User: The target is the chaperone NapD from Gammaproteobacteria: MNICGILVHAKPTSFDAVRERLLSVDGIEIHGMSDEGRVVITLEEDDEDAMSDALHKVQTLEGVISASMIYHHNEDEV

The starting binder is an antibody Fv: VH: QVQLQESGPGLVKPSQTLSLTCSFSGFSPGIGIGAAGWIRQPSGKGLEWLAHISKRGNTYYNPSLKSRLTISKDTSKNQVSLKITSVTAADTAVYFCARIDVKTGVFDSWGQGTLVTVSS VL: DIQMTQSTSSLSASVGDRVTITCRASQSVNALLNWYQQKPGKAVKLLIYWTFALQSGVPSRFSGSGSGTDYTLTISSLQQEDFATYFCQQSHSSPPTFGQGTKLEIK

Modelled complex:
Amino acid sequence: MNICGILVHAKPTSFDAVRERLLSVDGIEIHGMSDEGRVVITLEEDDEDAMSDALHKVQTLEGVISASMIYHHNEDEV
Amino acid sequence: QVQLQESGPGLVKPSQTLSLTCSFSGFSPGIGIGAAGWIRQPSGKGLEWLAHISKRGNTYYNPSLKSRLTISKDTSKNQVSLKITSVTAADTAVYFCARIDVKTGVFDSWGQGTLVTVSS
Amino acid sequence: DIQMTQSTSSLSASVGDRVTITCRASQSVNALLNWYQQKPGKAVKLLIYWTFALQSGVPSRFSGSGSGTDYTLTISSLQQEDFATYFCQQSHSSPPTFGQGTKLEIK
Repeated sequence: MNICGILVHAKPTSFDAVRERLLSVDGIEIHGMSDEGRVVITLEEDDEDAMSDALHKVQTLEGVISASMIYHHNEDEV
Repeated sequence: QVQLQESGPGLVKPSQTLSLTCSFSGFSPGIGIGAAGWIRQPSGKGLEWLAHISKRGNTYYNPSLKSRLTISKDTSKNQVSLKITSVTAADTAVYFCARIDVKTGVFDSWGQGTLVTVSS
Repeated sequence: DIQMTQSTSSLSASVGDRVTITCRASQSVNALLNWYQQKPGKAVKLLIYWTFALQSGVPSRFSGSGSGTDYTLTISSLQQEDFATYFCQQSHSSPPTFGQGTKLEIK
């Protein structure tokens, strides 16, 4: 099981819509949203290929300006 | 709600080994300890991370103390233990155990701490 | 090791005040910055993780901000129970390291 933390930048005016779109991605948990358009999420996937595909999906969601990995580990390492 | 409780000797003489135990309780059935670590605080000072043990039992140590530390986990007793060898007065502190969230790596639940004094 | 500096060791404030506590890292910690509350004789409590994520059960008057090397914890309307010592901690690099703490005292 691979887990990564992702910092998402989104348009503040789209926050409700972006939250709903993020929650549609399997393995996503939202940890917080800030007033200036930042969202921190975790993404859990079985392997590195699935993780890469899910990150790409998050990066291309409507209303998402950017998404970058800030933290990555295998569950066994923590 | 998970709860953690430290236990330790209170007083240890210089050059001896300090042994600490963290007992976990309040789990839902079927849920184990997960990952856990030890943090200490000398009187009036900041917090210093000492060690942690992963969900699978991998061990990680503060490089500044690593040769003196041993962390271990007994899942049958729901306990995590820390040993510090060759103690000096500099090891006098309140010792905390903490649970580590396996998703985020943060210390999300702590015990109340136990004071250990190293004195002749 | 990444050094964490809280330049203010103590702060005096009154109930109802807006309080800001600062934390600086010796190098970028890429938003992997957490805040803890400590009261004497009690378990340390996680408040904020990853700059602005609020831990479950923590009141919404607590918030976090910052990026790179500079981070802040804000209490929007100080309550009696908020008088405590506050520590920042980075999760970017091993070993995890803590600031020296800021004690928030009643004025």

Where does it sit?

Expert: Mostly on the target's strands. Light CDR2 covers a patch around target H31, V40 and Y71, heavy CDR3 reaches target I3, E44 and H73, and heavy CDR2 meets the acidic tail near target D76. Numbering is sequential along each chain. All structures and outcomes here are computed predictions, with no experimental confirmation.

User: What does light Y49Q/F52N do?

Expert: Predicted binding is greatly reduced. In the starting design, light Y49 lies against target H31 and hydrogen-bonds to it, while light F52 rests on target L7, G32 to S34 and R38 to V40. With small amides replacing both rings, the model cannot place the binder reliably. Lost packing is a plausible cause.

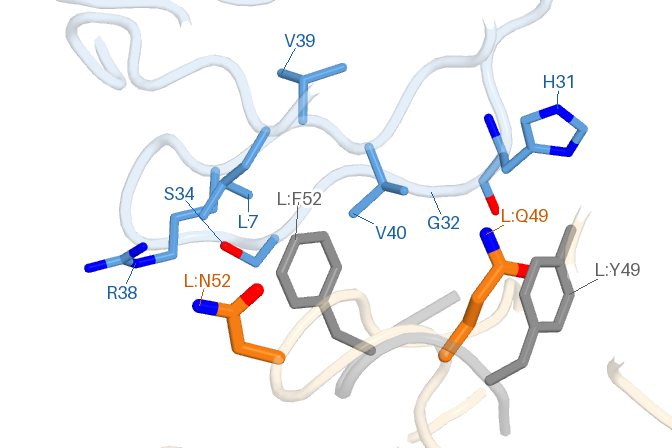
Light Y49Q/F52N near target L7, H31 and V40, with old side chains gray, new ones orange and target residues blue. The close-ups each come from a single predicted structure, whose polar contacts are dashed; the text goes by what most predictions agree on, which may be fewer bonds.

User: And heavy T104N?

Expert: Predicted affinity falls sharply. Heavy T104, in CDR3, only grazes target H31, T42 and Y71, yet the variant has no dependable pose. Asparagine is more polar and lacks threonine's beta branch, which may suit this spot poorly.

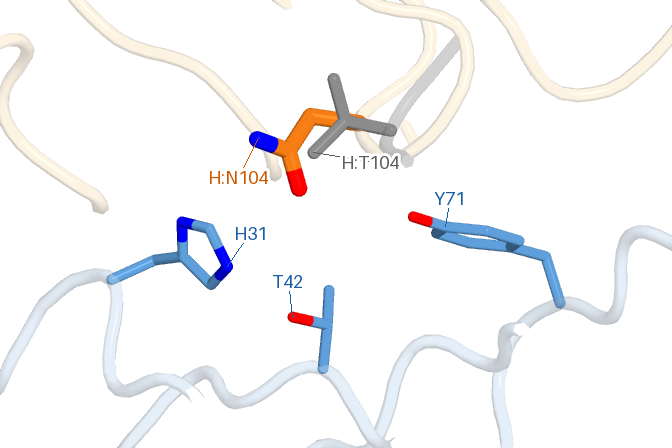
Heavy T104N beside target H31, T42 and Y71.

User: What about heavy K103H with light A53H?

Expert: This variant is far less likely to bind, by the model. Heavy K103 contacts target I3 and forms salt bridges with target E29 and E44, and light A53 sits against target H31. Histidine is mostly uncharged, shorter than lysine and bulkier than alanine, so either edit could explain why no clear binding mode emerges.

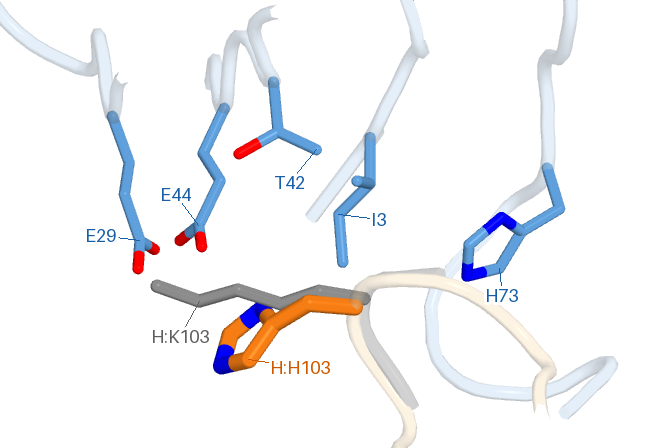
Heavy K103H, laid onto the earlier design's pose, near target I3, E29 and E44.

User: How does heavy D101L/T104Y fare?

Expert: Predicted binding drops steeply. Both CDR3 residues had only faint contacts, heavy D101 with target V78 and heavy T104 with target H31, T42 and Y71. The new placement is uncertain. Tyrosine may be too large, or losing the aspartate may alter the loop.

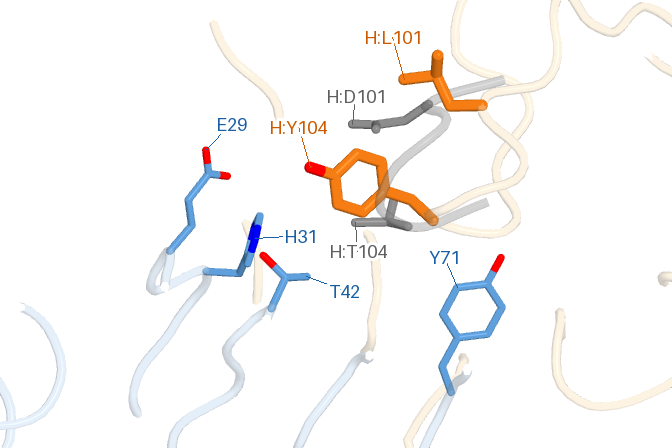
Heavy D101L/T104Y with target E29, H31, T42 and Y71.

User: What happens with light W50R?

Expert: There is a large fall in predicted affinity. Light W50, in CDR2, spreads over target G5, V40, T42 and Y71, and with arginine the model finds no convincing complex. A broad ring probably fills the space above the target's glycine in a way a flexible, charged chain cannot.

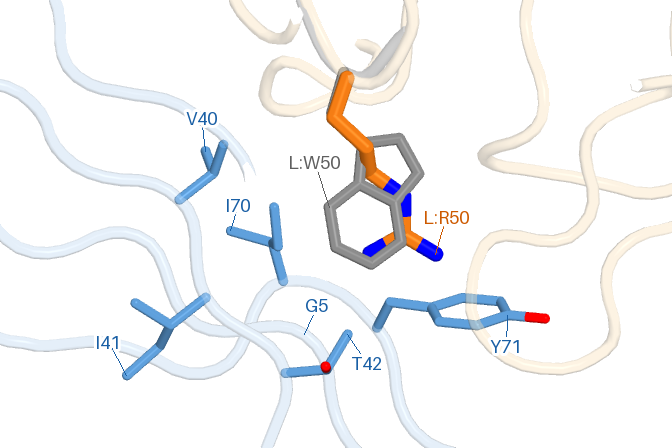
Light W50R, overlaid on the earlier design's pose, with target G5, V40, T42 and Y71.

User: And light Y49L/F52Q?

Expert: Modelled binding is much reduced. Leucine cannot make the hydrogen bond from light Y49 to target H31, and glutamine brings a polar group to the patch around target L7 and V40. The variant has no settled pose, and the two effects cannot be separated here.

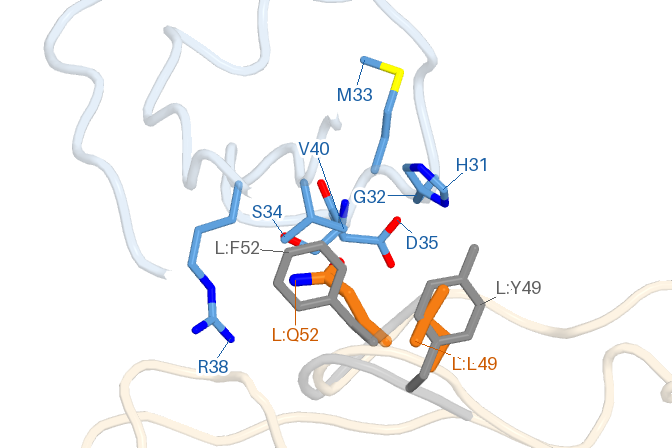
Light Y49L/F52Q, placed on the earlier design's pose, near target H31, M33, R38 and V40.

User: What does light A53G do?

Expert: Predicted affinity falls. The alanine rested on target H31, whereas glycine only brushes H31 and G32. Neighbouring light F52 loses target G32 and M33, although light W50 gains target I70. The methyl group may both supply packing and help CDR2 hold its shape.

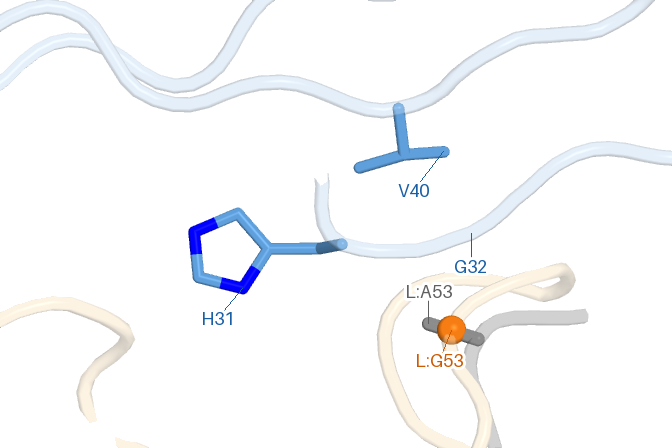
Light A53G beside target H31, G32 and V40.

User: How about heavy K103H with light W50Y?

Expert: By the model, binding becomes far less likely. The variant gives up the lysine that paired with target E29 and E44 and shrinks the ring over target G5 and V40. No reliable pose remains to show which matters more. The starting design is still the running best.

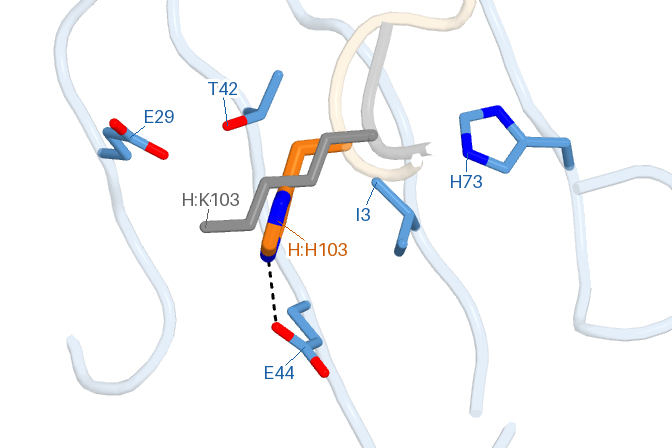
Heavy K103H near target I3, E29 and E44.

User: And heavy N58K with light F52E?

Expert: Predicted binding is heavily reduced. Heavy N58, in CDR2, had just a glancing contact with target D76. Lysine there could in principle complement the acidic tail, but the model cannot dock this variant with confidence. Burying a charge where light F52 met target L7 and V40 is a plausible cost, though it is not isolated.

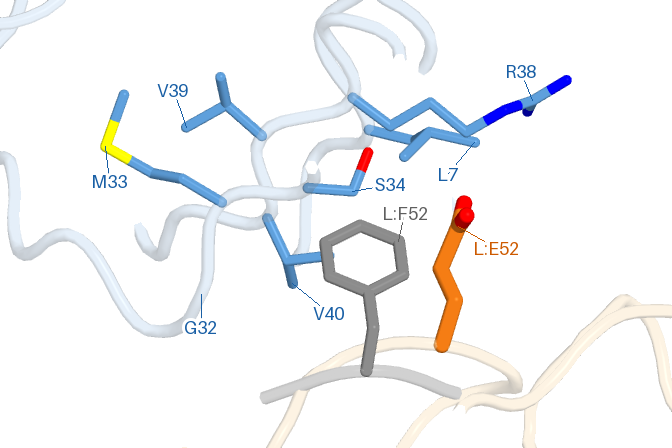
Light F52E among target L7, M33, R38 and V40.

User: What comes of heavy T104I with light S93G?

Expert: Predicted binding is improved, and this becomes the running best. Heavy I104 skims target H31, T42 and Y71 as threonine did, and light 93, in CDR3, has no lasting target contact before or after.

The changes lie elsewhere. Heavy V102 gains a backbone hydrogen bond to target Y71 and packing against target H73, and light W50 reaches target I70. At the tail, heavy A35 loses target V78, and heavy S54 and K55 lose their hydrogen bonds to target D76 and V78. Isoleucine keeps the beta branch while being nonpolar, which may seat CDR3 better on the strands, but neither edit can take sole credit.

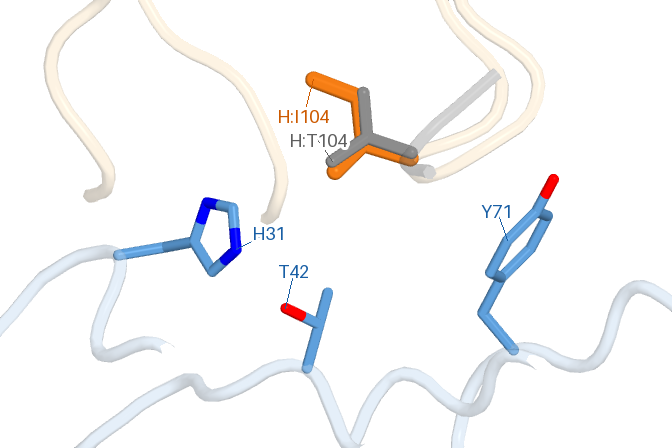
Heavy T104I beside target H31, T42 and Y71.

User: On that background, what does light F52L do?

Expert: Predicted binding is essentially unchanged, so the running best keeps phenylalanine. Leucine holds on to target G32, M33, R38 and V40 while letting go of L7, S34 and V39. Hydrophobic cover of the middle of this patch appears sufficient, even without a ring.

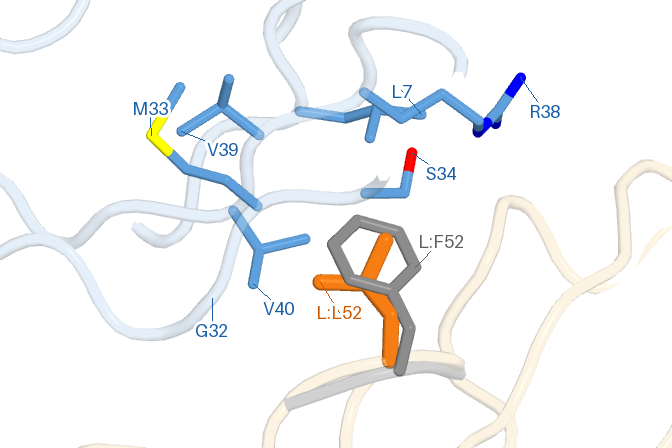
Light F52L among target L7, G32, M33, R38 and V40.

User: And light Y49L alone?

Expert: Predicted affinity falls a long way. Without this framework tyrosine's packing and hydrogen bond at target H31, the binder has no well-defined placement. Hydrophobicity alone seems inadequate here, and this edit could have been enough to account for the light Y49L/F52Q result.

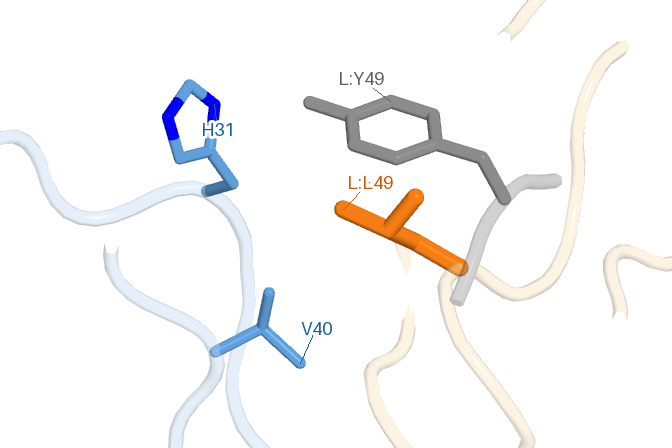
Light Y49L with target H31 and V40.

User: What about heavy G105L with light F52Y?

Expert: The model makes this variant much less likely to bind. Heavy G105, in CDR3, hydrogen-bonds through its backbone to target Y71, and a leucine side chain might obstruct that close approach. Tyrosine also adds a hydroxyl near target L7 and V40. With no trustworthy pose, either remains a possible cause.

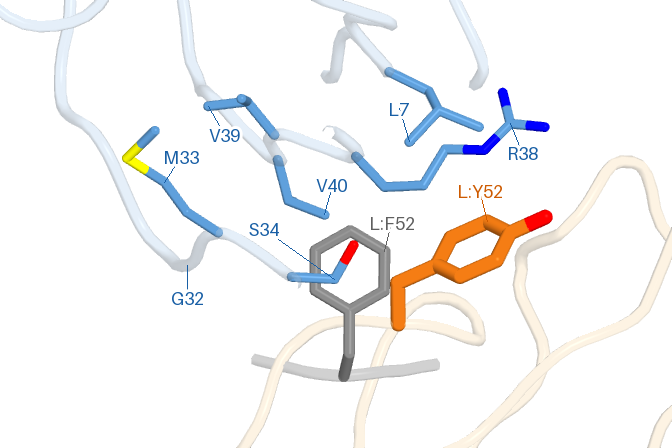
Light F52Y among target L7, M33, R38 and V40.

User: How does heavy A36S/D108A fare?

Expert: Predicted affinity rises, and both edits join the running best. Neither heavy 36, in CDR1, nor heavy 108, in CDR3, has a steady contact with the target before or after, so the contacts do not explain the gain. An indirect effect on loop shape or charge is possible.

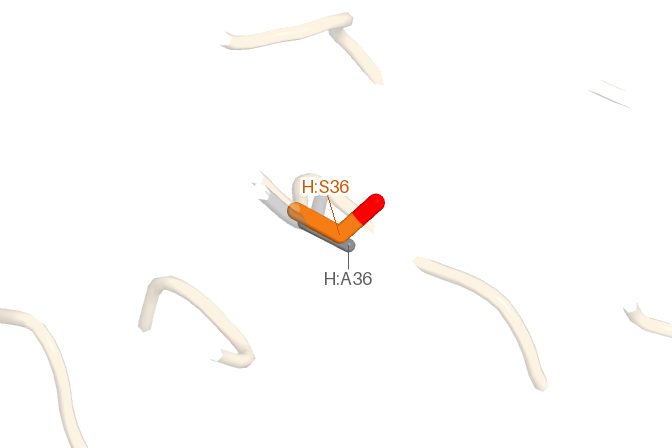
Heavy A36S, with no target residue near enough to be drawn.

User: And heavy V102E?

Expert: This variant is more likely to bind, by the model, and is carried forward as the running best. Glutamate keeps valine's backbone hydrogen bond to target Y71 and its packing against target H73. A longer, acidic side chain may suit that histidine, but no new contact confirms this.

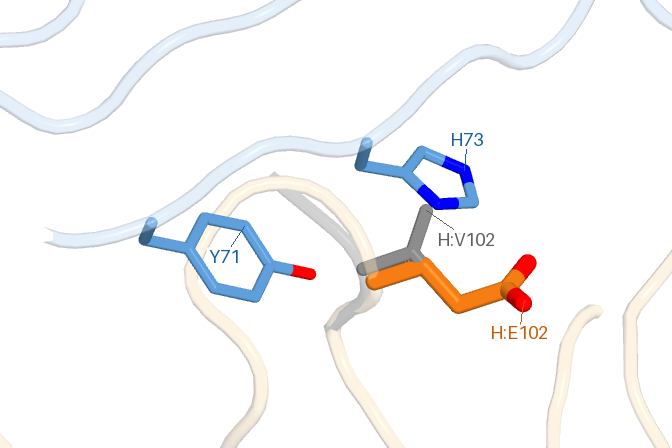
Heavy V102E beside target Y71 and H73.

User: What does light Y49R/L54F do?

Expert: It greatly reduces predicted binding. Light Y49 packed and hydrogen-bonded at target H31, which light L54, in CDR2, scarcely reached. The variant cannot be positioned reliably. That fits the other replacements of the tyrosine, although the added phenylalanine may contribute.

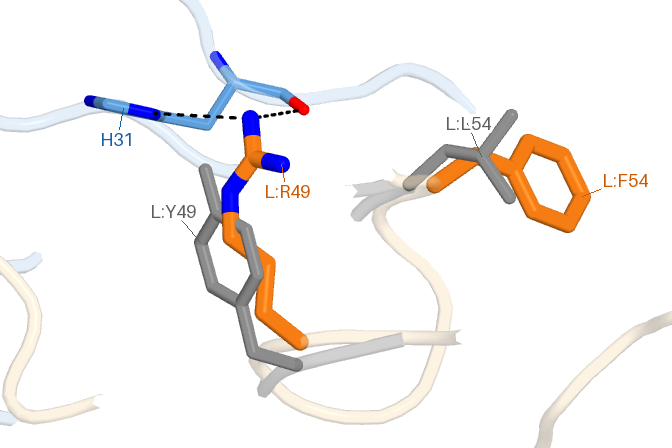
Light Y49R/L54F near target H31.

User: And heavy K103I with light N30S?

Expert: Expected affinity falls sharply. Heavy I103 still lies against target I3, but the salt bridge to target E44 is gone. In CDR1, light N30 grazed target M69 and I70, while serine grazes only I70, and light W50 loses its packing on that residue. The missing charge is a likely cause, consistent with both heavy K103H variants, though this lysine is never edited alone.

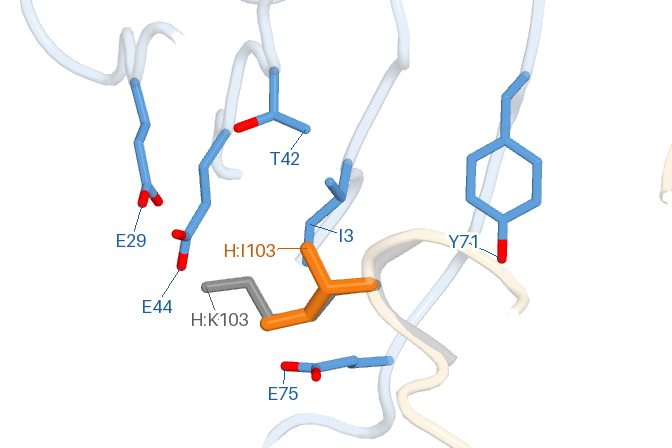
Heavy K103I near target I3, E29 and E44.

User: Which design is best overall?

Expert: The one carrying heavy A36S/V102E/T104I/D108A and light S93G: VH: QVQLQESGPGLVKPSQTLSLTCSFSGFSPGIGIGASGWIRQPSGKGLEWLAHISKRGNTYYNPSLKSRLTISKDTSKNQVSLKITSVTAADTAVYFCARIDEKIGVFASWGQGTLVTVSS VL: DIQMTQSTSSLSASVGDRVTITCRASQSVNALLNWYQQKPGKAVKLLIYWTFALQSGVPSRFSGSGSGTDYTLTISSLQQEDFATYFCQQSHGSPPTFGQGTKLEIK

Its predicted binding is greatly improved over the start, and its interface is modelled with confidence.

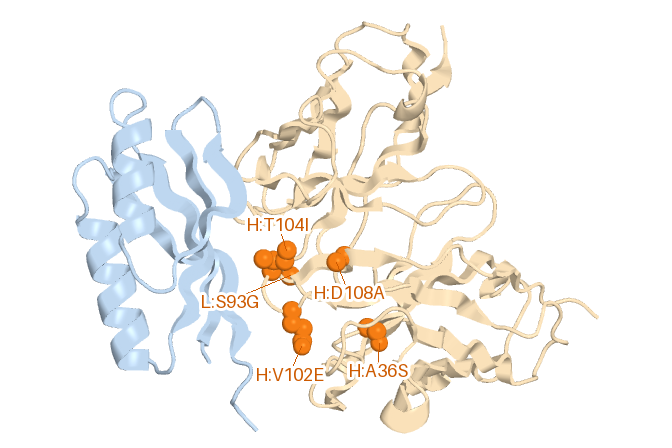
The whole final complex, with the target pale blue, the binder pale orange and side chains that differ from the start as orange spheres.

User: So what does this target want from a binder?

Expert: The predictions favor aromatic and hydrophobic cover of its strands. On the light chain, that means tyrosine at 49 and alanine at 53 against target H31, tryptophan at 50 over target G5, V40 and Y71, and phenylalanine or leucine at 52 near target M33 and V40.

In heavy CDR3, they favor glutamate at 102 beside target H73. With less certainty, because the edits came in pairs, they also favor lysine at 103 for target E44, isoleucine at 104 and glycine at 105. Heavy A36S/D108A helps as a pair without steady target contact.

The edits to avoid, by the model, are replacing light Y49, putting arginine at light 50, trimming light 53 to glycine and putting asparagine at heavy 104. Paired edits also argue against polar or charged residues at light 52, large side chains such as tyrosine at heavy 104 or leucine at heavy 105, and removing the positive charge at heavy 103.